# An antibody against a response regulatory domain

A methionine, lying on a helix beside a glutamate and one turn from a second methionine, marks the site examined here. It belongs to a response regulatory domain-containing protein from Bacteroidota, and the binder facing it is an antibody Fv. All structures and binding outcomes are computed predictions, and none has been measured.

Target sequence: MVILIAEDDPMILMTLETFFIKEGYQVITANNGREAIQKIEEYLPDIIITDVMMPFYSGLEIIAKIKNGVNKKIAVVVLSAMGQESAVKEAFELGADDYLTKPFSLVELSLRVKRLVKVKARNTLYQLDEKL

Starting design: VH: QVQLVQSGAEVKKPGSSVKVSCKASGGTFRYSFFHWVRQAPGQGLEWMGIIAPVNGKKYYNQRFKGRVTITADESTSTAYMELSSLRSEDTAVYYCARSDIEGYSNFDLDVWGQGTLVTVSS VL: DIVMTQTPLSLSVTPGQPASISCRSSQSLTDGDGDSYLHWYLQKPGQSPQLLIYEASNRFSGVPDRFSGSGSGTDFTLKISRVEAEDVGVYYCMQSFELPFTFGQGTKLEIK

A model of the two together, with the target as the first chain:
Amino acid sequence: MVILIAEDDPMILMTLETFFIKEGYQVITANNGREAIQKIEEYLPDIIITDVMMPFYSGLEIIAKIKNGVNKKIAVVVLSAMGQESAVKEAFELGADDYLTKPFSLVELSLRVKRLVKVKARNTLYQLDEKL
Amino acid sequence: QVQLVQSGAEVKKPGSSVKVSCKASGGTFRYSFFHWVRQAPGQGLEWMGIIAPVNGKKYYNQRFKGRVTITADESTSTAYMELSSLRSEDTAVYYCARSDIEGYSNFDLDVWGQGTLVTVSS
Amino acid sequence: DIVMTQTPLSLSVTPGQPASISCRSSQSLTDGDGDSYLHWYLQKPGQSPQLLIYEASNRFSGVPDRFSGSGSGTDFTLKISRVEAEDVGVYYCMQSFELPFTFGQGTKLEIK
């Protein structure tokens, strides 16, 4: 499983990267929205964790670009600050799969990511059974 | 008990380089952060930079960019700081310190090395 | 860079009396959940710094309960309810809200 983390705060980015590597994921990072889009296209991650607010392109713009233009179903978890409820609503309308408010528990984020991994694994097993 | 043990004192000439080591024991090296902090004689503490040993990503205080290199060797659980183009003003005690990532990391410095005196003199 | 300003820079205290040290930052160190990224260290004579208080008010393991921290936003205080001889040294506040991390100038505590 490949996770892309898009976050402009280097402290949060460093923390999340170290944590998810420890959890056994391949981790790719971006510190702005333009870098995130480039790396999504290059690496085709399974899961994206994105801040809703970033320089150049917002997390909302990233979700819109992915969900409209990419055939692969990429799971998206959105990170936001308190008071951004309208942005969170818009993220779900664009196709976000889950959401957490900063600051967040690394354990809680990991559990939400693990749920999304289980859904992907189940779908793969169904596809394999159909071919047999 | 996490412990950080640093290399011994050094005397250097201006223009040379110094490399200080910080060996960690009693904890998880790979999934912690390691910082370098210096203290000139009779002065306060100055943060120099941080490294994540898991992949070698690092951030330097801009005041030292171009002269400081921070590295980590997971196989020996050792962090390093190298300071180049030494000046007399670089005479200081150099400390390594650790941050844990339990929960949401707050980057407090909960374990410190004993310090390494670097003296820069003609 | 966030500037950390400590007051006083030096204080002399009669044993058994309280002490109070202020740390002020150039911008808020407190996030939306009320967590403050402000830490206090003590450097005893001839020793490395040691963590006393993390996140403004939490005592680190092994720190005596005569030490307490308080504050939020830009204004933080370290208090010692009854100063003892072993409390002599230099006290530093440090912010970890944003890179680069920065320390206050230090407050030297002496016994009268």

That methionine is the target's Met14, and its neighbours include Met11, Glu17 and Thr18. Binder residues are always marked heavy or light, and all others belong to the target. Numbering runs sequentially along each chain and follows no antibody scheme. Each round makes a substitution in the running best, which at first is the starting design.

## Round 1: heavy Y31D

Heavy Tyr31, in CDR-H1, rests against the target's Thr18 and Lys22 and is replaced by aspartate. Engineered into the running best, the Y31D substitution is predicted to loosen binding greatly.

The variant cannot be placed reliably on the target, so its contacts are unknown. A short, charged side chain probably cannot cover the surface that the ring covers, even with a lysine nearby. The tyrosine stays.

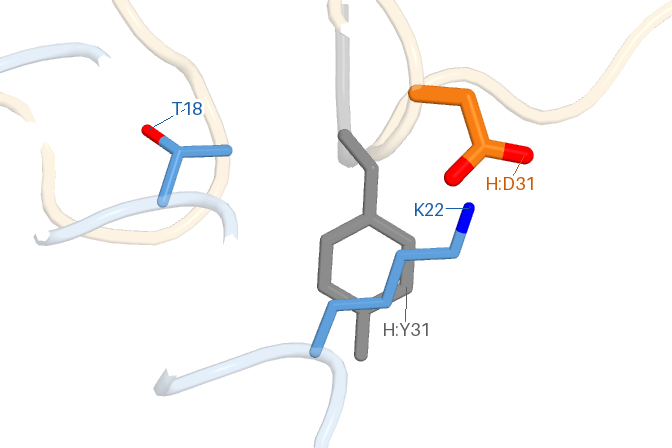
Heavy Y31D laid onto the earlier pose, with the old side chain in gray, the new one in orange and the target's Thr18 and Lys22 in blue. Here and below, any dashes link polar atoms that lie close in one sampled model; the text counts only contacts that most of the models share.

## Round 2: heavy V54N

Asparagine replaces heavy Val54, a CDR-H2 residue that sits against Thr18 and Ile21. Were the binder to take on V54N, the expected result would be a large loss of binding.

No dependable pose emerges here either. The likely difficulty is that an amide must shed water to approach Ile21, whose side chain offers no hydrogen bond in return. The valine is kept.

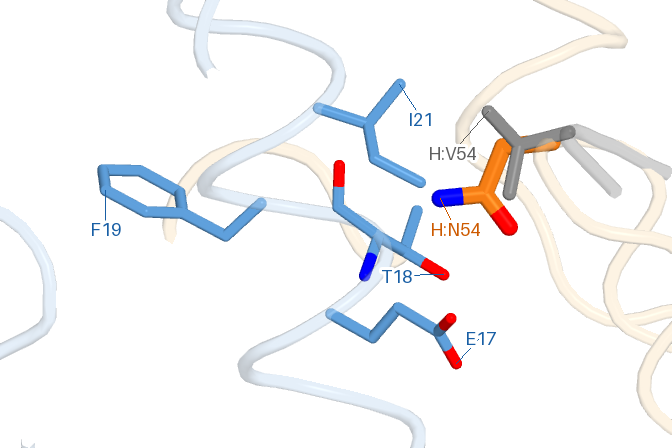
Heavy V54N laid onto the earlier pose, near the target's Glu17, Thr18, Phe19 and Ile21.

## Round 3: light G32S

Light Gly32, in CDR-L1, has no consistent contact with the target and becomes serine. Think of G32S as a neutral substitution for predicted binding.

The serine only grazes Ala81, presumably too lightly to matter, and is not carried forward.

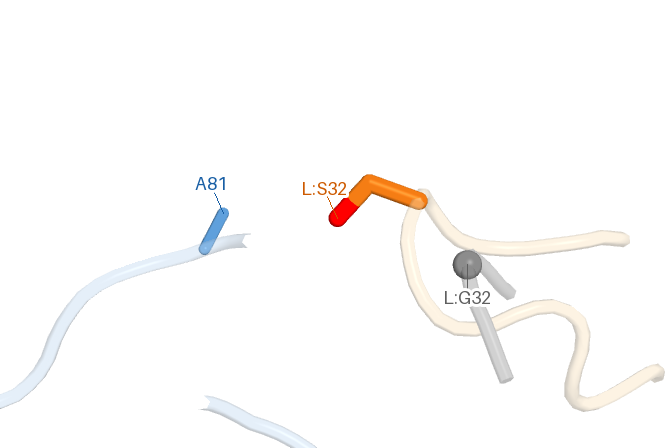
Light G32S beside the target's Ala81.

## Round 4: heavy K57R

Heavy Lys57, in CDR-H2, lies along Glu17, forms a salt bridge with it and hydrogen-bonds to Thr29. Introduced into the running best, the K57R substitution tightens modelled binding.

Arginine retains the salt bridge and the hydrogen bond and now leans on Met14, while heavy Tyr59 gains contact with Pro10 and Met14. The broad, flat guanidinium group may suit a spot where a carboxylate adjoins nonpolar surface. This variant becomes the running best.

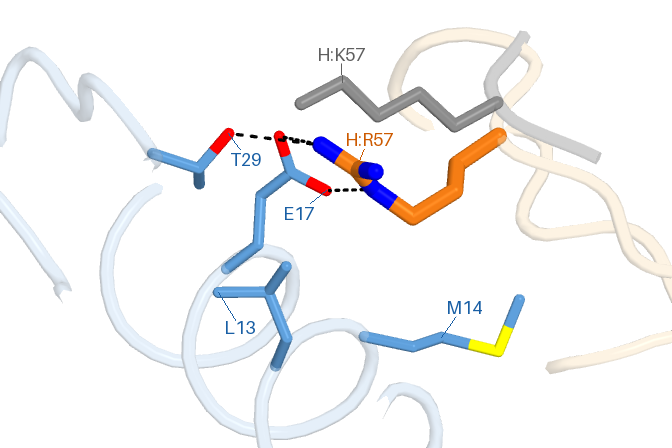
Heavy K57R with the target's Leu13, Met14, Glu17 and Thr29.

## Round 5: heavy Y59L

Leucine replaces heavy Tyr59, the CDR-H2 residue now touching Pro10 and Met14. Were the binder to adopt Y59L, the result would be little change in predicted binding.

Leucine reaches the same partners, which suggests that nonpolar bulk suffices without a ring or hydroxyl. The running best retains tyrosine.

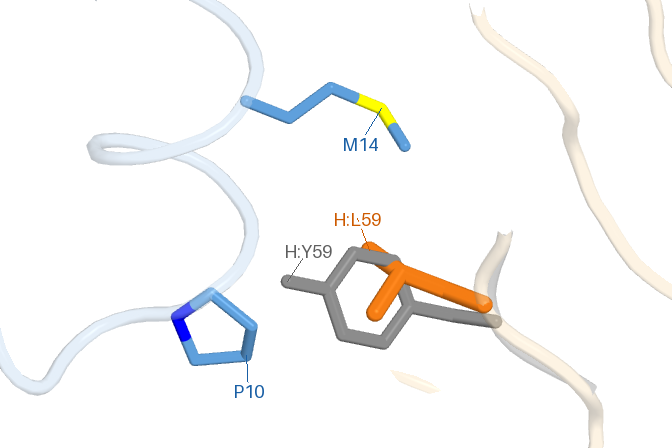
Heavy Y59L with the target's Pro10 and Met14.

## Round 6: heavy R57N

Heavy Arg57, which touches Met14, pairs with Glu17 and hydrogen-bonds to Thr29, becomes asparagine. Think of R57N as a downgrade to computed binding.

Asparagine hydrogen-bonds to Glu17 but gives up the salt bridge and the contacts with Met14 and Thr29. Together with the lysine comparison, this suggests that reach and positive charge both count, and that arginine presents them best. Arginine remains.

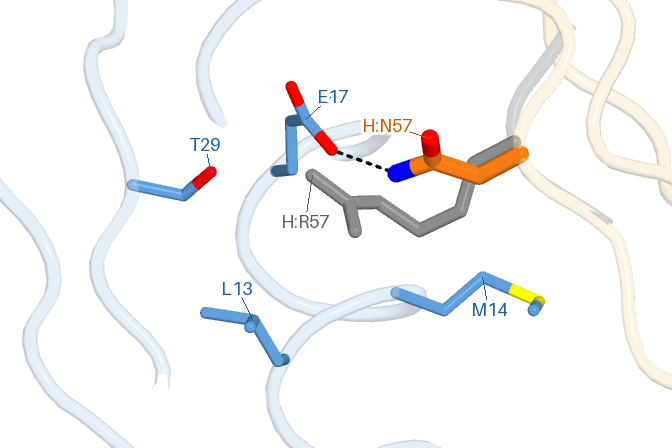
Heavy R57N with the target's Leu13, Met14, Glu17 and Thr29.

## Round 7: heavy G103Q

Heavy Gly103, in CDR-H3, just brushes Leu106 and is exchanged for glutamine. Built into the running best, the G103Q substitution is predicted to preserve binding.

Despite its length, glutamine makes the same marginal contact, so the added atoms seem to find little to engage. The glycine stays.

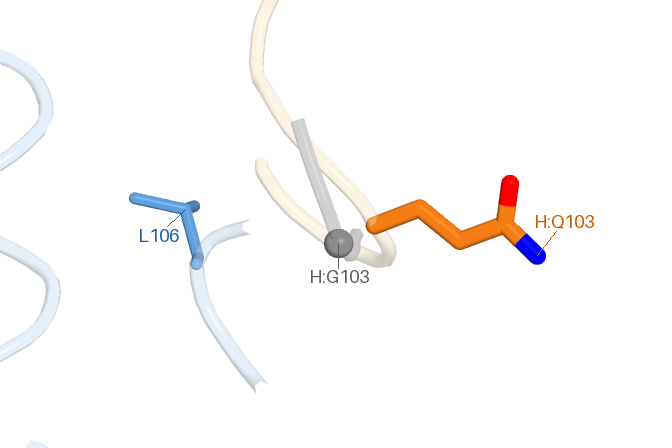
Heavy G103Q near the target's Leu106.

## Round 8: heavy F107L

Heavy Phe107, also in CDR-H3, presses against Met11 and Met14. Were the binder to take on F107L, the predicted result would be a loss of binding.

Leucine holds Met11 but no longer reaches Met14. Heavy Ala52 and heavy Tyr59 also lose Met14, and heavy Tyr31 loses Thr18, although heavy Phe33 gains Thr15. Aromatic rings associate well with methionine, and this one probably spans a gap too wide for leucine. Phenylalanine is retained.

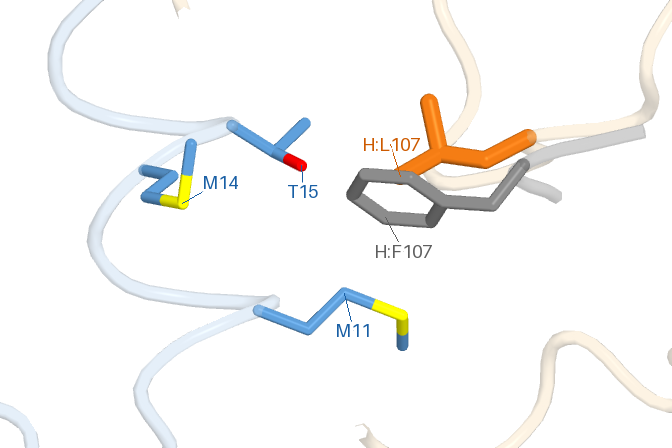
Heavy F107L with the target's Met11, Met14 and Thr15.

## Round 9: heavy N55S

Serine replaces heavy Asn55, a CDR-H2 residue hydrogen-bonded to Glu17. Think of N55S as an upgrade to predicted binding.

Serine keeps a hydrogen bond and also fits snugly against the glutamate. A shorter donor may let the loop settle closer to it. The substitution joins heavy K57R in the running best.

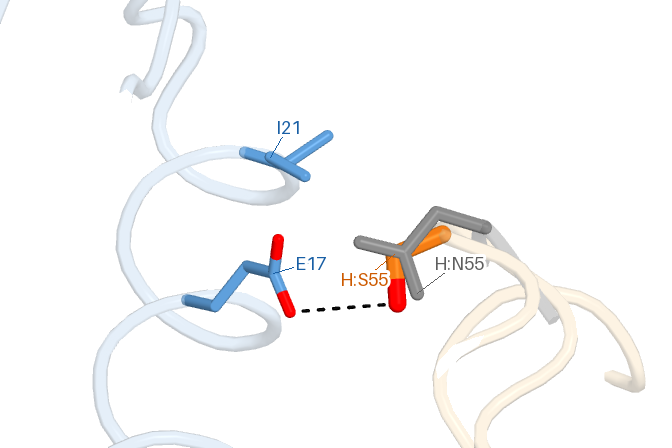
Heavy N55S with the target's Glu17 and Ile21.

## Round 10: heavy I101L

Heavy Ile101, in CDR-H3, contacts Phe19 and Leu106 at this stage and becomes leucine. Engineered into the running best, the I101L substitution leaves modelled binding about the same.

Leucine keeps those partners and adds Thr18, while heavy Tyr59 slips off Met14. The nonpolar patch apparently accepts either isomer, and isoleucine stays.

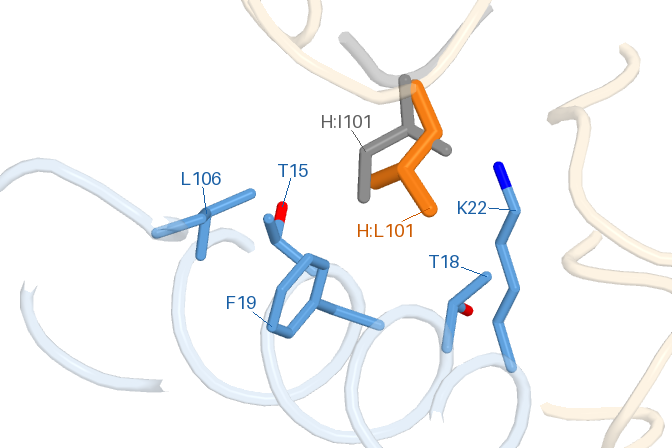
Heavy I101L among the target's Thr15, Thr18, Phe19, Lys22 and Leu106.

## Round 11: heavy Y31F

Heavy Tyr31, now lying across Thr18, Ile21 and Lys22, becomes phenylalanine. Were the binder to carry Y31F, no appreciable change in binding would be expected.

Phenylalanine covers the same residues. Set beside the aspartate result, this implies that the ring does the work and the hydroxyl is dispensable. The running best is unchanged.

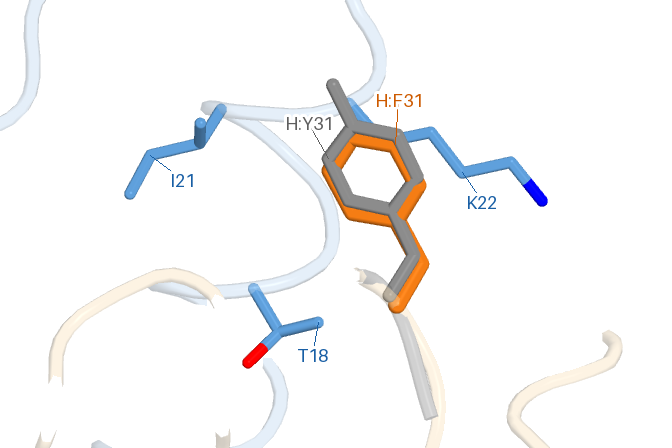
Heavy Y31F with the target's Thr18, Ile21 and Lys22.

## Round 12: light F101T

Threonine replaces light Phe101, which abuts Met11 from CDR-L3. Think of F101T as roughly neutral for computed binding.

Threonine scarcely reaches Met11, and heavy Tyr59 loses Met14. However, heavy Ser105 picks up Met11, and heavy Tyr104 gains Ile12 and Pro103. These adjustments may offset the missing ring. The substitution is not carried forward.

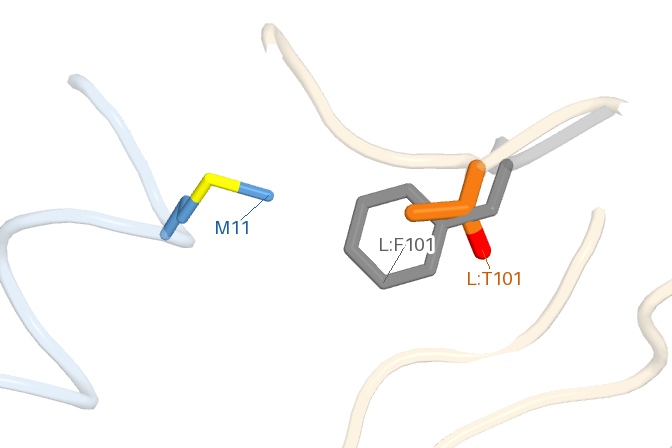
Light F101T beside the target's Met11.

## Round 13: heavy F33T

Heavy Phe33, in CDR-H1, covers Met14 and Thr18 and likewise becomes threonine. Placed in the running best, the F33T substitution is predicted to loosen binding sharply.

Only a glancing contact with Met14 survives at this position. Heavy Tyr59 also parts from Met14, and light Asp33 from Pro103. No new contacts appear in compensation, which may explain why the same exchange costs so much more here than in the light chain. The ring stays.

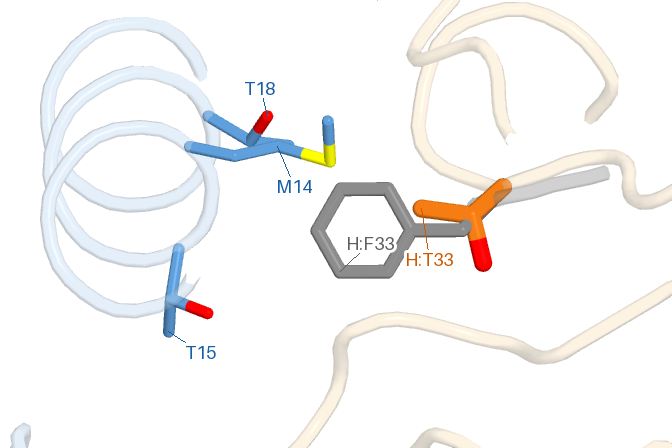
Heavy F33T with the target's Met14, Thr15 and Thr18.

## Round 14: heavy I50Q

Glutamine replaces heavy Ile50, which meets Met14 from CDR-H2. Were the binder to take on I50Q, the result would be weaker predicted binding.

Glutamine still meets Met14, so the contacts alone do not explain the loss. One possibility is the cost of burying a polar amide against methionine. Isoleucine is kept.

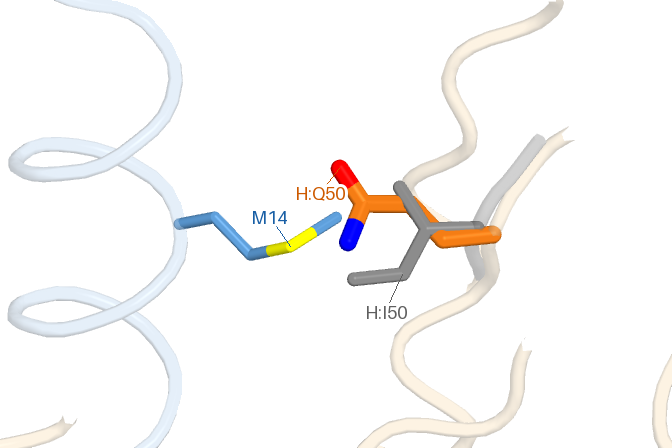
Heavy I50Q beside the target's Met14.

## Round 15: heavy S105R

Heavy Ser105, in CDR-H3, lightly touches Thr15 and Leu106 and becomes arginine. Think of S105R as an upgrade to modelled binding.

Arginine forms a salt bridge with Asp9 and lies against Met11 and Ile12. Heavy Tyr104 gains contact with Ile12 and a backbone hydrogen bond to Thr15. Heavy Phe33 also gains Thr15, while heavy Tyr31 loses Ile21. The benefit plausibly comes from a side chain long enough to cross nonpolar surface and reach a carboxylate, perhaps helped by the shifts around it. This variant becomes the running best.

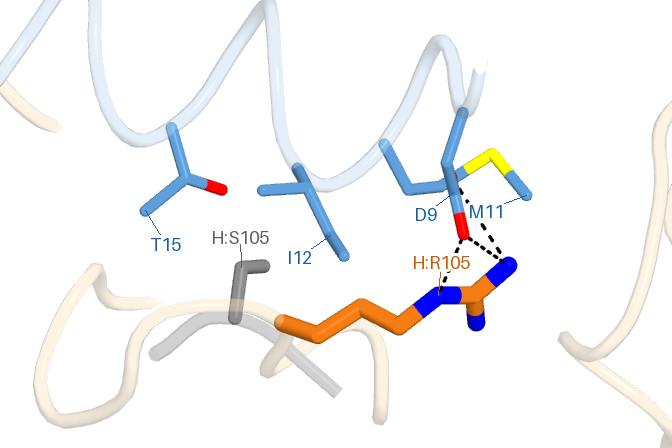
Heavy S105R, with the old binder laid onto the new pose, near the target's Asp9, Met11, Ile12 and Thr15.

## The resulting design

The best design overall combines heavy K57R, N55S and S105R, and its predicted binding is far better than that of the starting design.

Final sequence: VH: QVQLVQSGAEVKKPGSSVKVSCKASGGTFRYSFFHWVRQAPGQGLEWMGIIAPVSGRKYYNQRFKGRVTITADESTSTAYMELSSLRSEDTAVYYCARSDIEGYRNFDLDVWGQGTLVTVSS VL: DIVMTQTPLSLSVTPGQPASISCRSSQSLTDGDGDSYLHWYLQKPGQSPQLLIYEASNRFSGVPDRFSGSGSGTDFTLKISRVEAEDVGVYYCMQSFELPFTFGQGTKLEIK

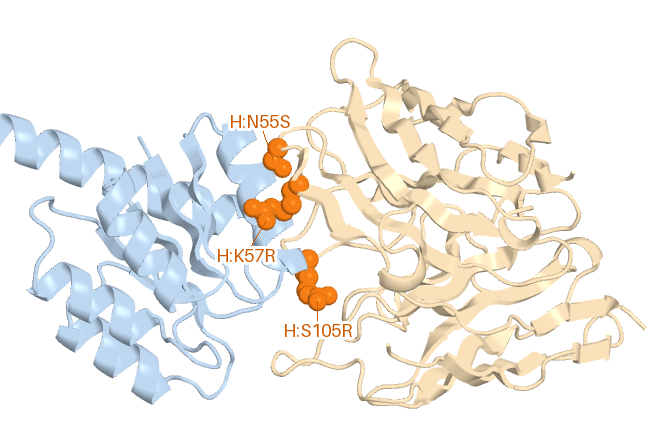
The whole final complex, with the target in pale blue, the binder in pale orange and the side chains that differ from the start as orange spheres.

## What this target wants from a binder

The predictions favor nonpolar cover along the target's helix. Aromatic rings suit heavy 33 and heavy 107 around Met14, and heavy 31 over Thr18 and Lys22. Aliphatic side chains suit heavy 50 against Met14 and heavy 54 against Thr18 and Ile21. At the neighbouring carboxylates, the predictions favor arginine at heavy 57 for Glu17 and at heavy 105 for Asp9, with serine at heavy 55 as a compact donor to Glu17.

Leucine is tolerated at heavy 59 and heavy 101, as are the polar replacements tried at light 32, light 101 and heavy 103, but none improves predicted binding. The changes to avoid are shrinking the heavy-chain phenylalanines around Met14, putting a short neutral residue at heavy 57, and bringing acidic or amide side chains onto the surface covered by heavy 31, heavy 50 and heavy 54.